Designing a minibinder for a bacterial PIN domain protein

The target is a bacterial PIN domain protein. Its site combines helical surfaces with a loop rich in serines and positively charged residues.

Target sequence: MTYLLDANVFIQAKNLHYGLDFCPAFWEWLIESNASGKVFSIDKVAEEIATGADELTDWMHNHASDLFLNTDSGTVEKFGQVSTWATSQKYEPTAINTFLNAADFYLVAHALSGGYVLVTHEVSSNSQRKIKIPDACRGLQLQCMTPYEMLRREQARFILR

Starting binder, 87 residues: SNYDADKVDFNNAEEVAEFLQELIDVTAEAVKNGKYIDDEEVMTLKFQAIYILDDLKEDEDPQLEAKDLLEDGHLEEMKNLFKELTQ

Predicted complex (target, then binder):
Amino acid sequence: MTYLLDANVFIQAKNLHYGLDFCPAFWEWLIESNASGKVFSIDKVAEEIATGADELTDWMHNHASDLFLNTDSGTVEKFGQVSTWATSQKYEPTAINTFLNAADFYLVAHALSGGYVLVTHEVSSNSQRKIKIPDACRGLQLQCMTPYEMLRREQARFILR
Amino acid sequence: SNYDADKVDFNNAEEVAEFLQELIDVTAEAVKNGKYIDDEEVMTLKFQAIYILDDLKEDEDPQLEAKDLLEDGHLEEMKNLFKELTQ
């Protein structure tokens, strides 16, 4: 199983769950899992992280440059399918426009192209105001899970030495 | 905690934000004490509460976002968790 991480996975981990200062094992696990070909994110997520200009940005540049996939021709080929899904739903035009210009659109297209499982903290919603990644995954028959579910499935073990 | 989740007005974004912060704090204390670390439902709801609180605080219309959260059933699930954790 190969995973594709949303920006909030990194940001929430850095801010709260797995701070770089007290839980280096989480960040090492991401690097090791990427090196084994199991965990990726995308360049659009890296761009979003970079706007924070903080310790996460530094970690990304110093340790995780290979983690972030570029938009390739296979992914571009999925843009039409994803955008058609979004516009065929009940969403407000502003929600659709926001989605099509966000990293989320690229994440969903990458997942369709590469067969990735999308990993996000986002929760599903019936609201027409925002397109949530879990709802897009359901609509496009993609697998979606939380970072906690990913760690459990991959049997991640953070132990003291 | 003496926080009474049954008195929260879930249509009020400020009260929802206070409730979510209290739930996060109660869950964090329980996990620190070795409880629920291996409970997928509790841990999933904890991570979701953190995301939802951040999303609510950043929304251009927090009152409307609180309404959406209530209608989607997320706040009811979290209220039930809070009551379980504080019994």

All structures and binding changes here are computed from modelled interfaces, not measured. Each trial alters the reference, the best design so far, and is compared with it.

1. Problem: Binder D68, in helix 3, hydrogen-bonds to target S127 and forms a salt bridge with R129. Binder H74, in helix 4, touches target V123 and hydrogen-bonds to the S124 backbone. What do D68E and H74R do together? Solution: Predicted binding is greatly reduced, and no reliable pose emerges. Longer side chains may fit this loop poorly, though neither substitution is isolated.

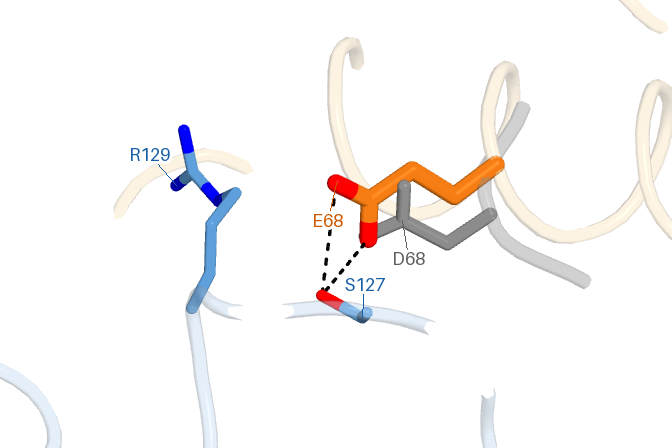
D68E beside target S127 and R129, with the old side chain gray, the new one orange and target residues blue. Dashes in these pictures mark polar contacts in a single prediction; the text follows the consensus of the predictions, so the two can differ.

2. Problem: Binder E65, in helix 3, forms salt bridges with target R129 and K130. How does E65L fare? Solution: It badly underperforms in silico, leaving the binder's placement uncertain. A bulky nonpolar group may be unwelcome beside these charges.

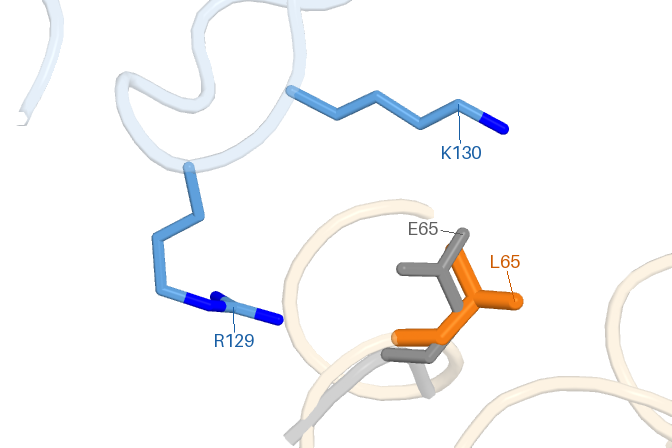
E65L beside target R129 and K130.

3. Problem: Binder F47, in helix 2, rests against target H17, H121 and Y148. What follows from F47V? Solution: Predicted binding is essentially unchanged, and the reference stays. Valine loses Y148, and binder I50 loses target Q12, but the remaining contacts with both histidines apparently suffice.

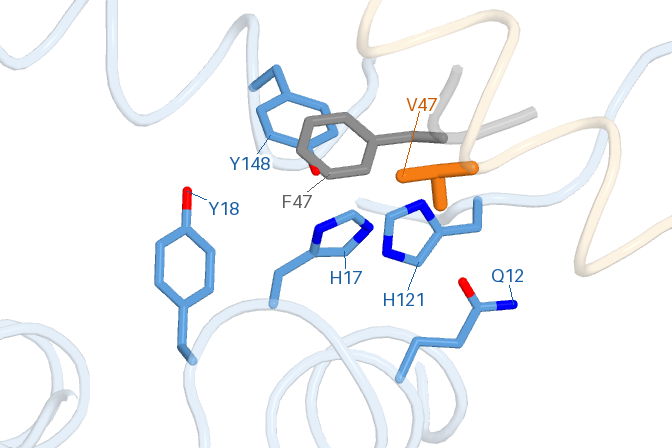
F47V with target Q12, H17, H121 and Y148.

4. Problem: In helix 2, binder T44 grazes target Y148, while binder Y51 lies against target H121 and E122. What happens with T44N and Y51E? Solution: The pair is expected to enhance affinity and enters the reference. N44 hydrogen-bonds to target T146 and E149. E51 keeps the tyrosine's partners, adds target V123 and hydrogen-bonds to Q12. These gains may outweigh losing the contacts of binder I50 with target Q12 and binder D55 with target K130, but the credit cannot be divided.

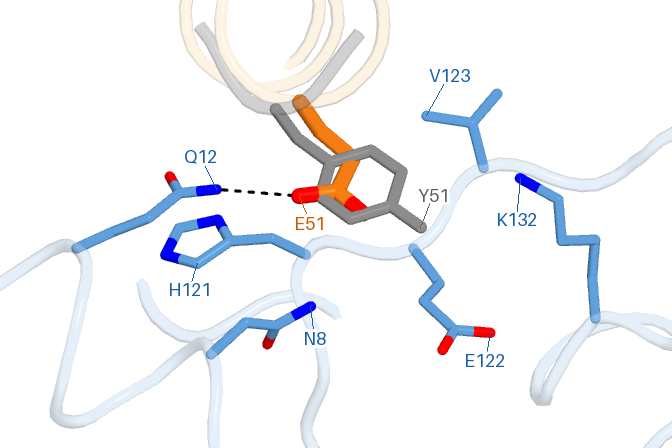
Y51E with target Q12, H121, E122 and V123.

5. Problem: Binder D59, in a loop, pairs with the charges of target R129 and K130. What does D59P do? Solution: It is predicted to be very harmful, and the complex cannot be modelled reliably. Proline removes the charge and restricts the backbone, and either could be responsible.

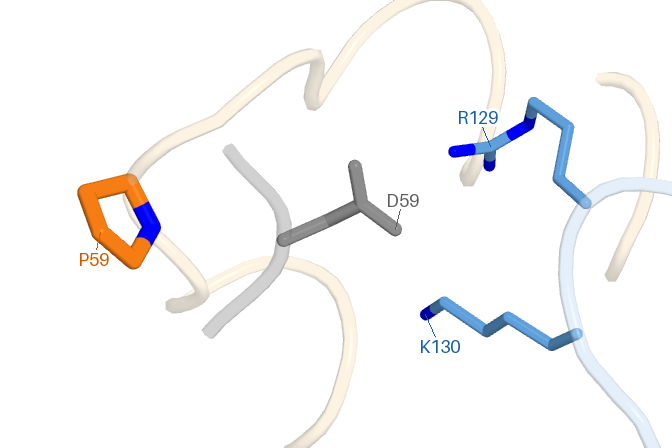
D59P overlaid on the earlier design's pose, near target R129 and K130.

6. Problem: Binder E51 hydrogen-bonds to target Q12 and touches H121, E122 and V123. How does E51D compare? Solution: Predicted binding falls sharply, with no dependable pose. Aspartate keeps the charge but is one carbon shorter, suggesting that reach matters.

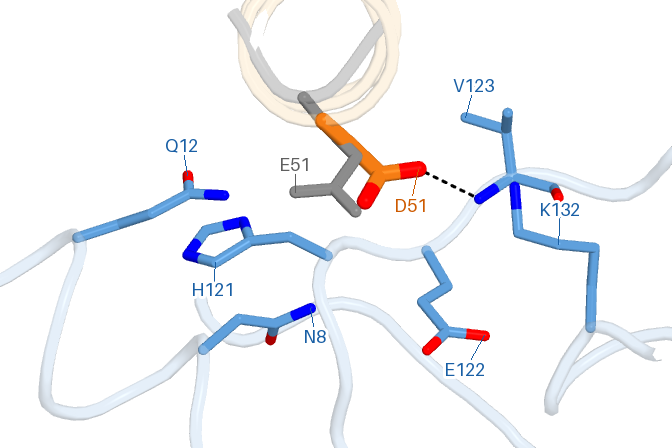
E51D with target Q12, H121, E122 and V123.

7. Problem: Binder F47 still contacts target H17, H121 and Y148. What about F47I? Solution: It is expected to reduce affinity greatly. No trustworthy pose explains why isoleucine differs so much from valine, which was tried before positions 44 and 51 changed.

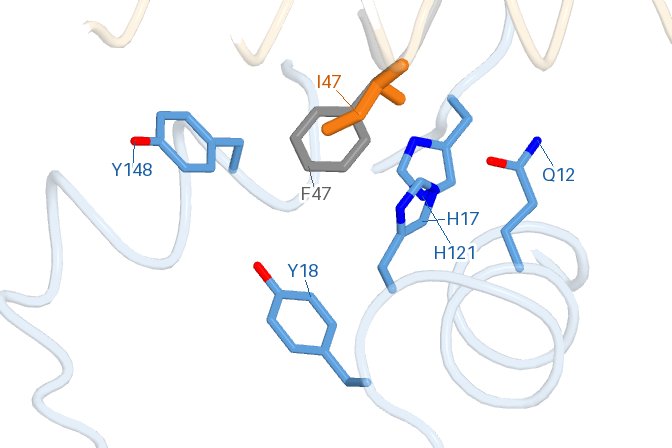
F47I with target H17, H121 and Y148.

8. Problem: Binder H74 meets target V123 and the S124 backbone. What does H74S do alone? Solution: It underperforms heavily in silico, and its placement is unresolved. Serine is probably too small to supply both the ring's packing and its hydrogen bond.

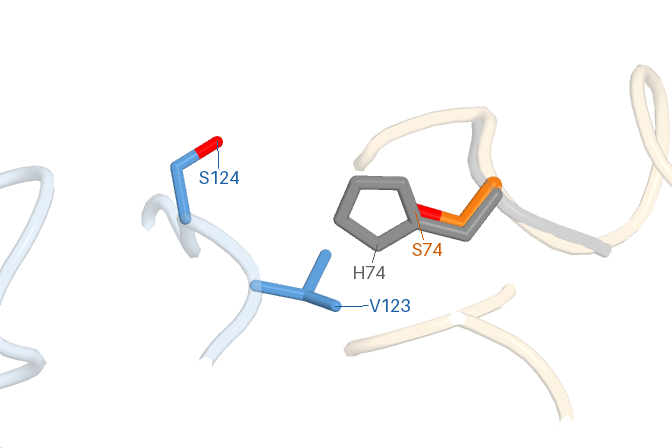
H74S overlaid on the earlier design's pose, near target V123 and S124.

9. Problem: Binder F47 touches target H17, H121 and Y148, and binder E51 touches target Q12 and H121 through V123. How do F47N and E51S fare? Solution: Predicted binding is much reduced, without a convincing pose. Smaller polar residues may strip packing from around H121, although their separate effects are unknown.

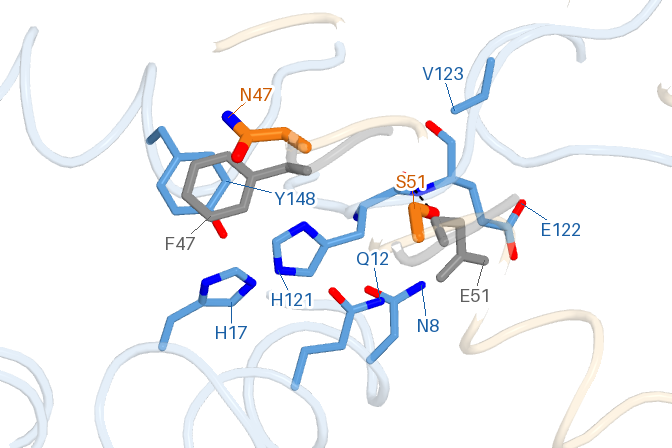
F47N and E51S with target Q12, H17, H121, V123 and Y148.

10. Problem: Binder I52, in helix 2, touches target V123, and binder E65 pairs with target R129 and K130. What comes of I52L with E65A? Solution: The variant outperforms the reference in silico and replaces it. L52 keeps the V123 contact, while A65 only brushes R129. The salt bridges at 65 thus appear dispensable here. Leucine may fit V123 better, or alanine may ease crowding, but the contacts do not settle this.

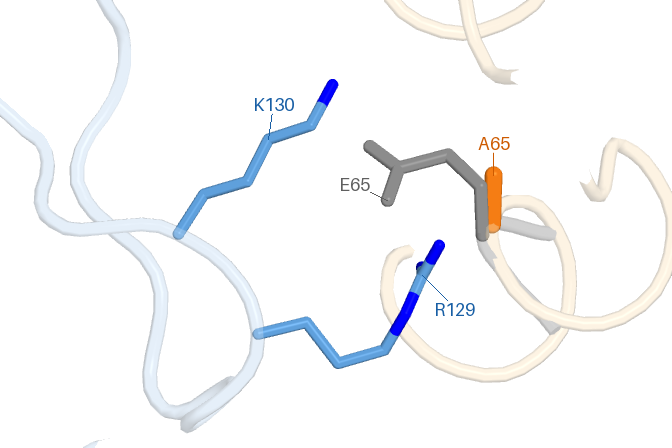
E65A beside target R129 and K130.

11. Problem: Binder E51 reaches target Q12, H121, E122 and V123. What is the effect of E51V? Solution: It is predicted to be harmful. Valine retains H121 and V123 but loses E122 and the Q12 hydrogen bond, again suggesting that a longer side chain with a polar tip fits better.

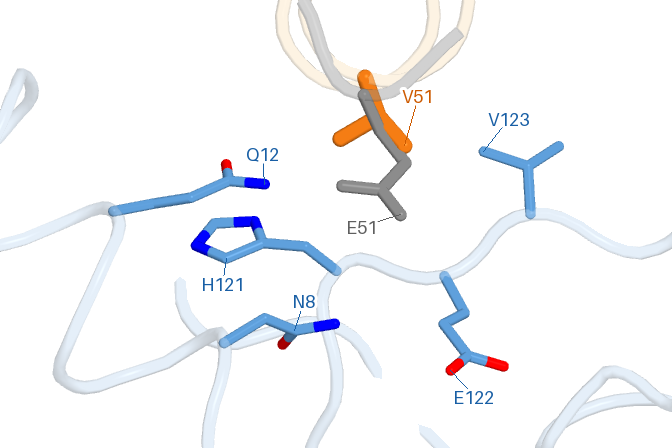
E51V with target Q12, H121, E122 and V123.

12. Problem: Binder A65 grazes target R129, and binder H74 engages target V123 and S124. What do A65Q and H74Q do? Solution: They are expected to reduce affinity sharply, and no clear binding arrangement emerges. Glutamine can form hydrogen bonds but may not replace histidine's ring, and added bulk at 65 could contribute.

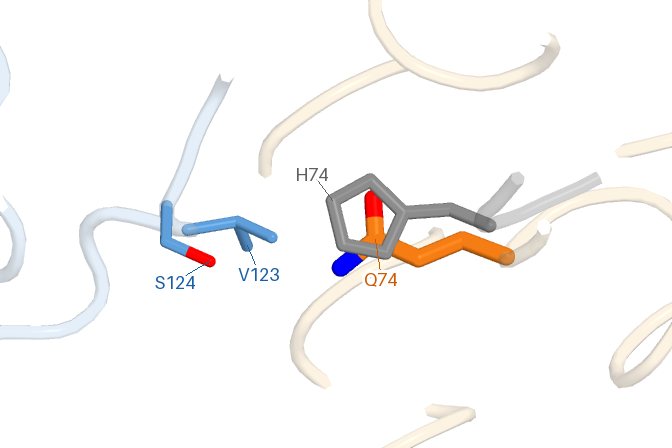
H74Q overlaid on the earlier design's pose, near target V123 and S124.

13. Problem: Binder I50, in helix 2, sits against target H17. How does I50L compare? Solution: Predicted binding is reduced. Leucine only skims target L16 and H17, so moving the side chain's branch probably loosens the packing.

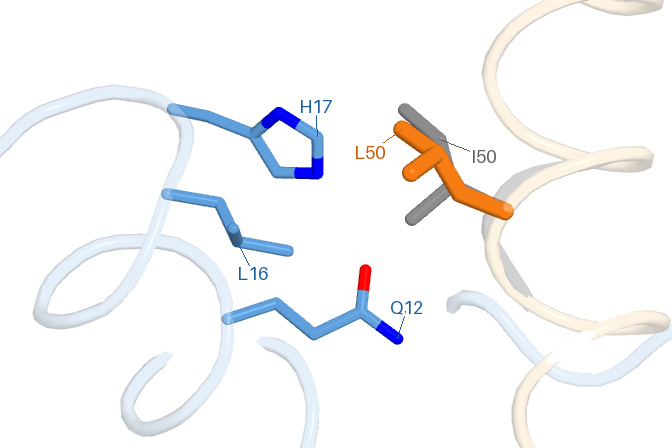
I50L with target Q12, L16 and H17.

14. Problem: Binder A65 lies at the edge of target R129, while binder H74 contacts target V123 and S124. What follows from A65F and H74K? Solution: The pair severely underperforms in silico and cannot be placed reliably. A large nonpolar group at 65, a flexible lysine replacing the ring at 74, or both could be the cause.

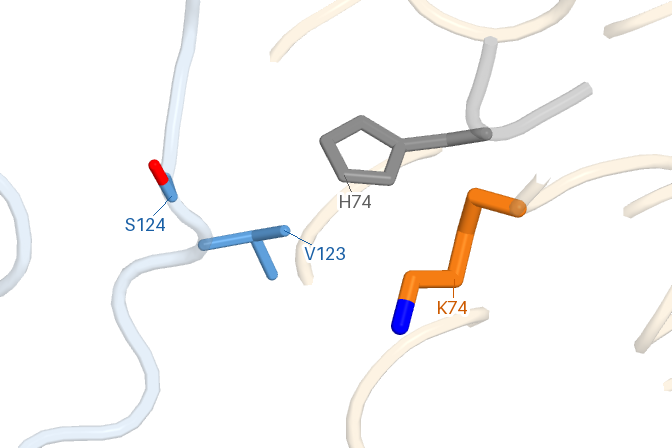
H74K beside target V123 and S124.

15. Problem: In helix 3, binder L64 touches target R129, and binder D72 hydrogen-bonds to target S125 and the N126 backbone. What happens with L64I and D72P? Solution: Together they are predicted to be very harmful, leaving the pose in doubt. Proline lacks aspartate's bonding groups and may distort the helix, though L64I could also matter.

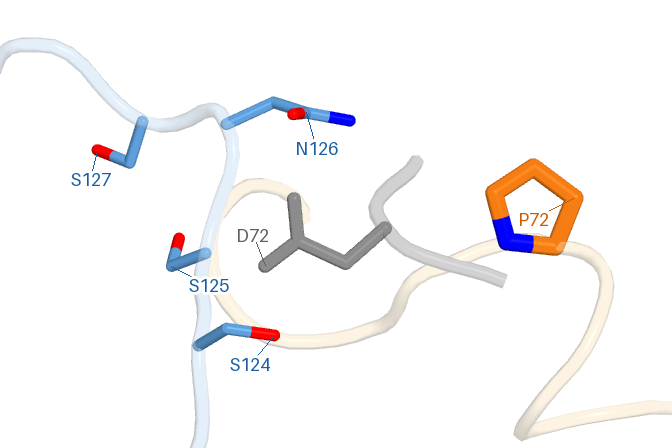
D72P overlaid on the earlier design's pose, near target S124 through S127.

16. Problem: Binder M43, in helix 2, leans on target Y148. What does M43W do? Solution: It is expected to reduce affinity. Tryptophan still touches Y148, but the backbone of binder I37 loses its hydrogen bond to that tyrosine, perhaps because the larger ring displaces it.

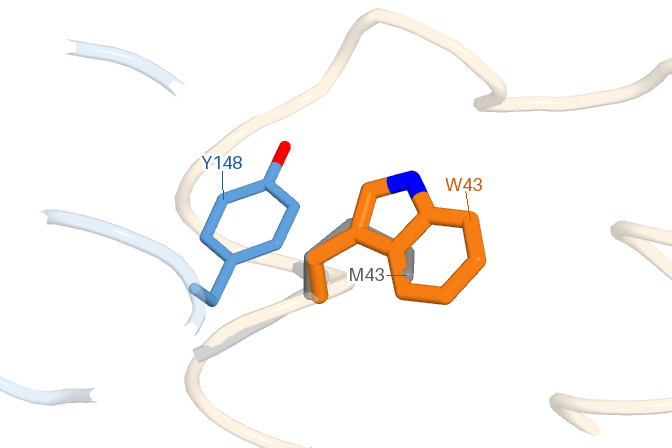
M43W beside target Y148.

17. Problem: Binder K46, in helix 2, has no consistent contact with the target. How does K46F fare? Solution: Predicted binding is greatly improved, and this becomes the reference. F46 settles against target L20, and binder I37 gains target L160. Burying nonpolar surface likely outweighs losing binder F47's contact with target H17 and binder E51's hydrogen bond to target Q12.

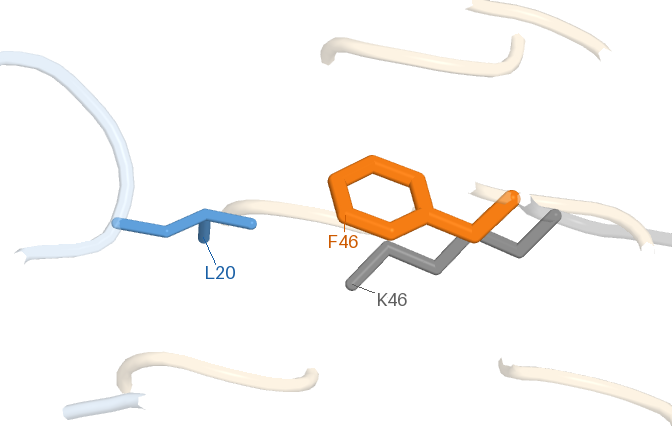
K46F beside target L20.

The best design comes from trial 17 and carries T44N, K46F, Y51E, I52L and E65A. It far outperforms the starting binder in silico, and its interface is confidently predicted.

Final sequence: SNYDADKVDFNNAEEVAEFLQELIDVTAEAVKNGKYIDDEEVMNLFFQAIELLDDLKEDEDPQLAAKDLLEDGHLEEMKNLFKELTQ

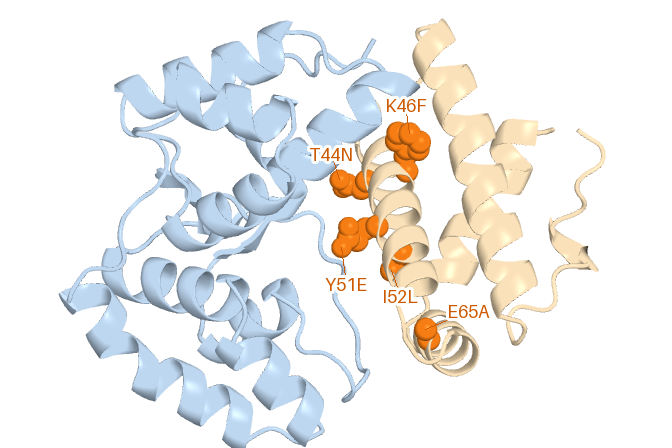
The final complex, with the target pale blue, the binder pale orange and side chains that differ from the start as orange spheres.

The predictions favor a binder that covers the target's helical surface with nonpolar side chains: F46 on target L20, M43 on Y148, F47 on L16, H121 and Y148, and I50 on Q12 and L16. Nearby, binder I37 and D38 make backbone hydrogen bonds to target Y148 and R152. Binder position 51 suits glutamate, which reaches along target H121 through V123, while binder L52 also covers V123. Binder N44 is carried along, but its hydrogen bonds are not evident in the final model.

Along the target's serine-rich, basic loop, the predictions favor keeping binder H74 against V123 and S124, binder D68 and D72 for hydrogen bonds, and binder D55, D59 and D68 for salt bridges. Binder position 65 can be small and uncharged.

The predictions argue against short side chains at 51, leucine at 50 or 65, tryptophan at 43, isoleucine at 47, proline at 59 and replacing H74. Proline at 72 and other large residues at 65 are also suspect, though they appear only alongside a second substitution.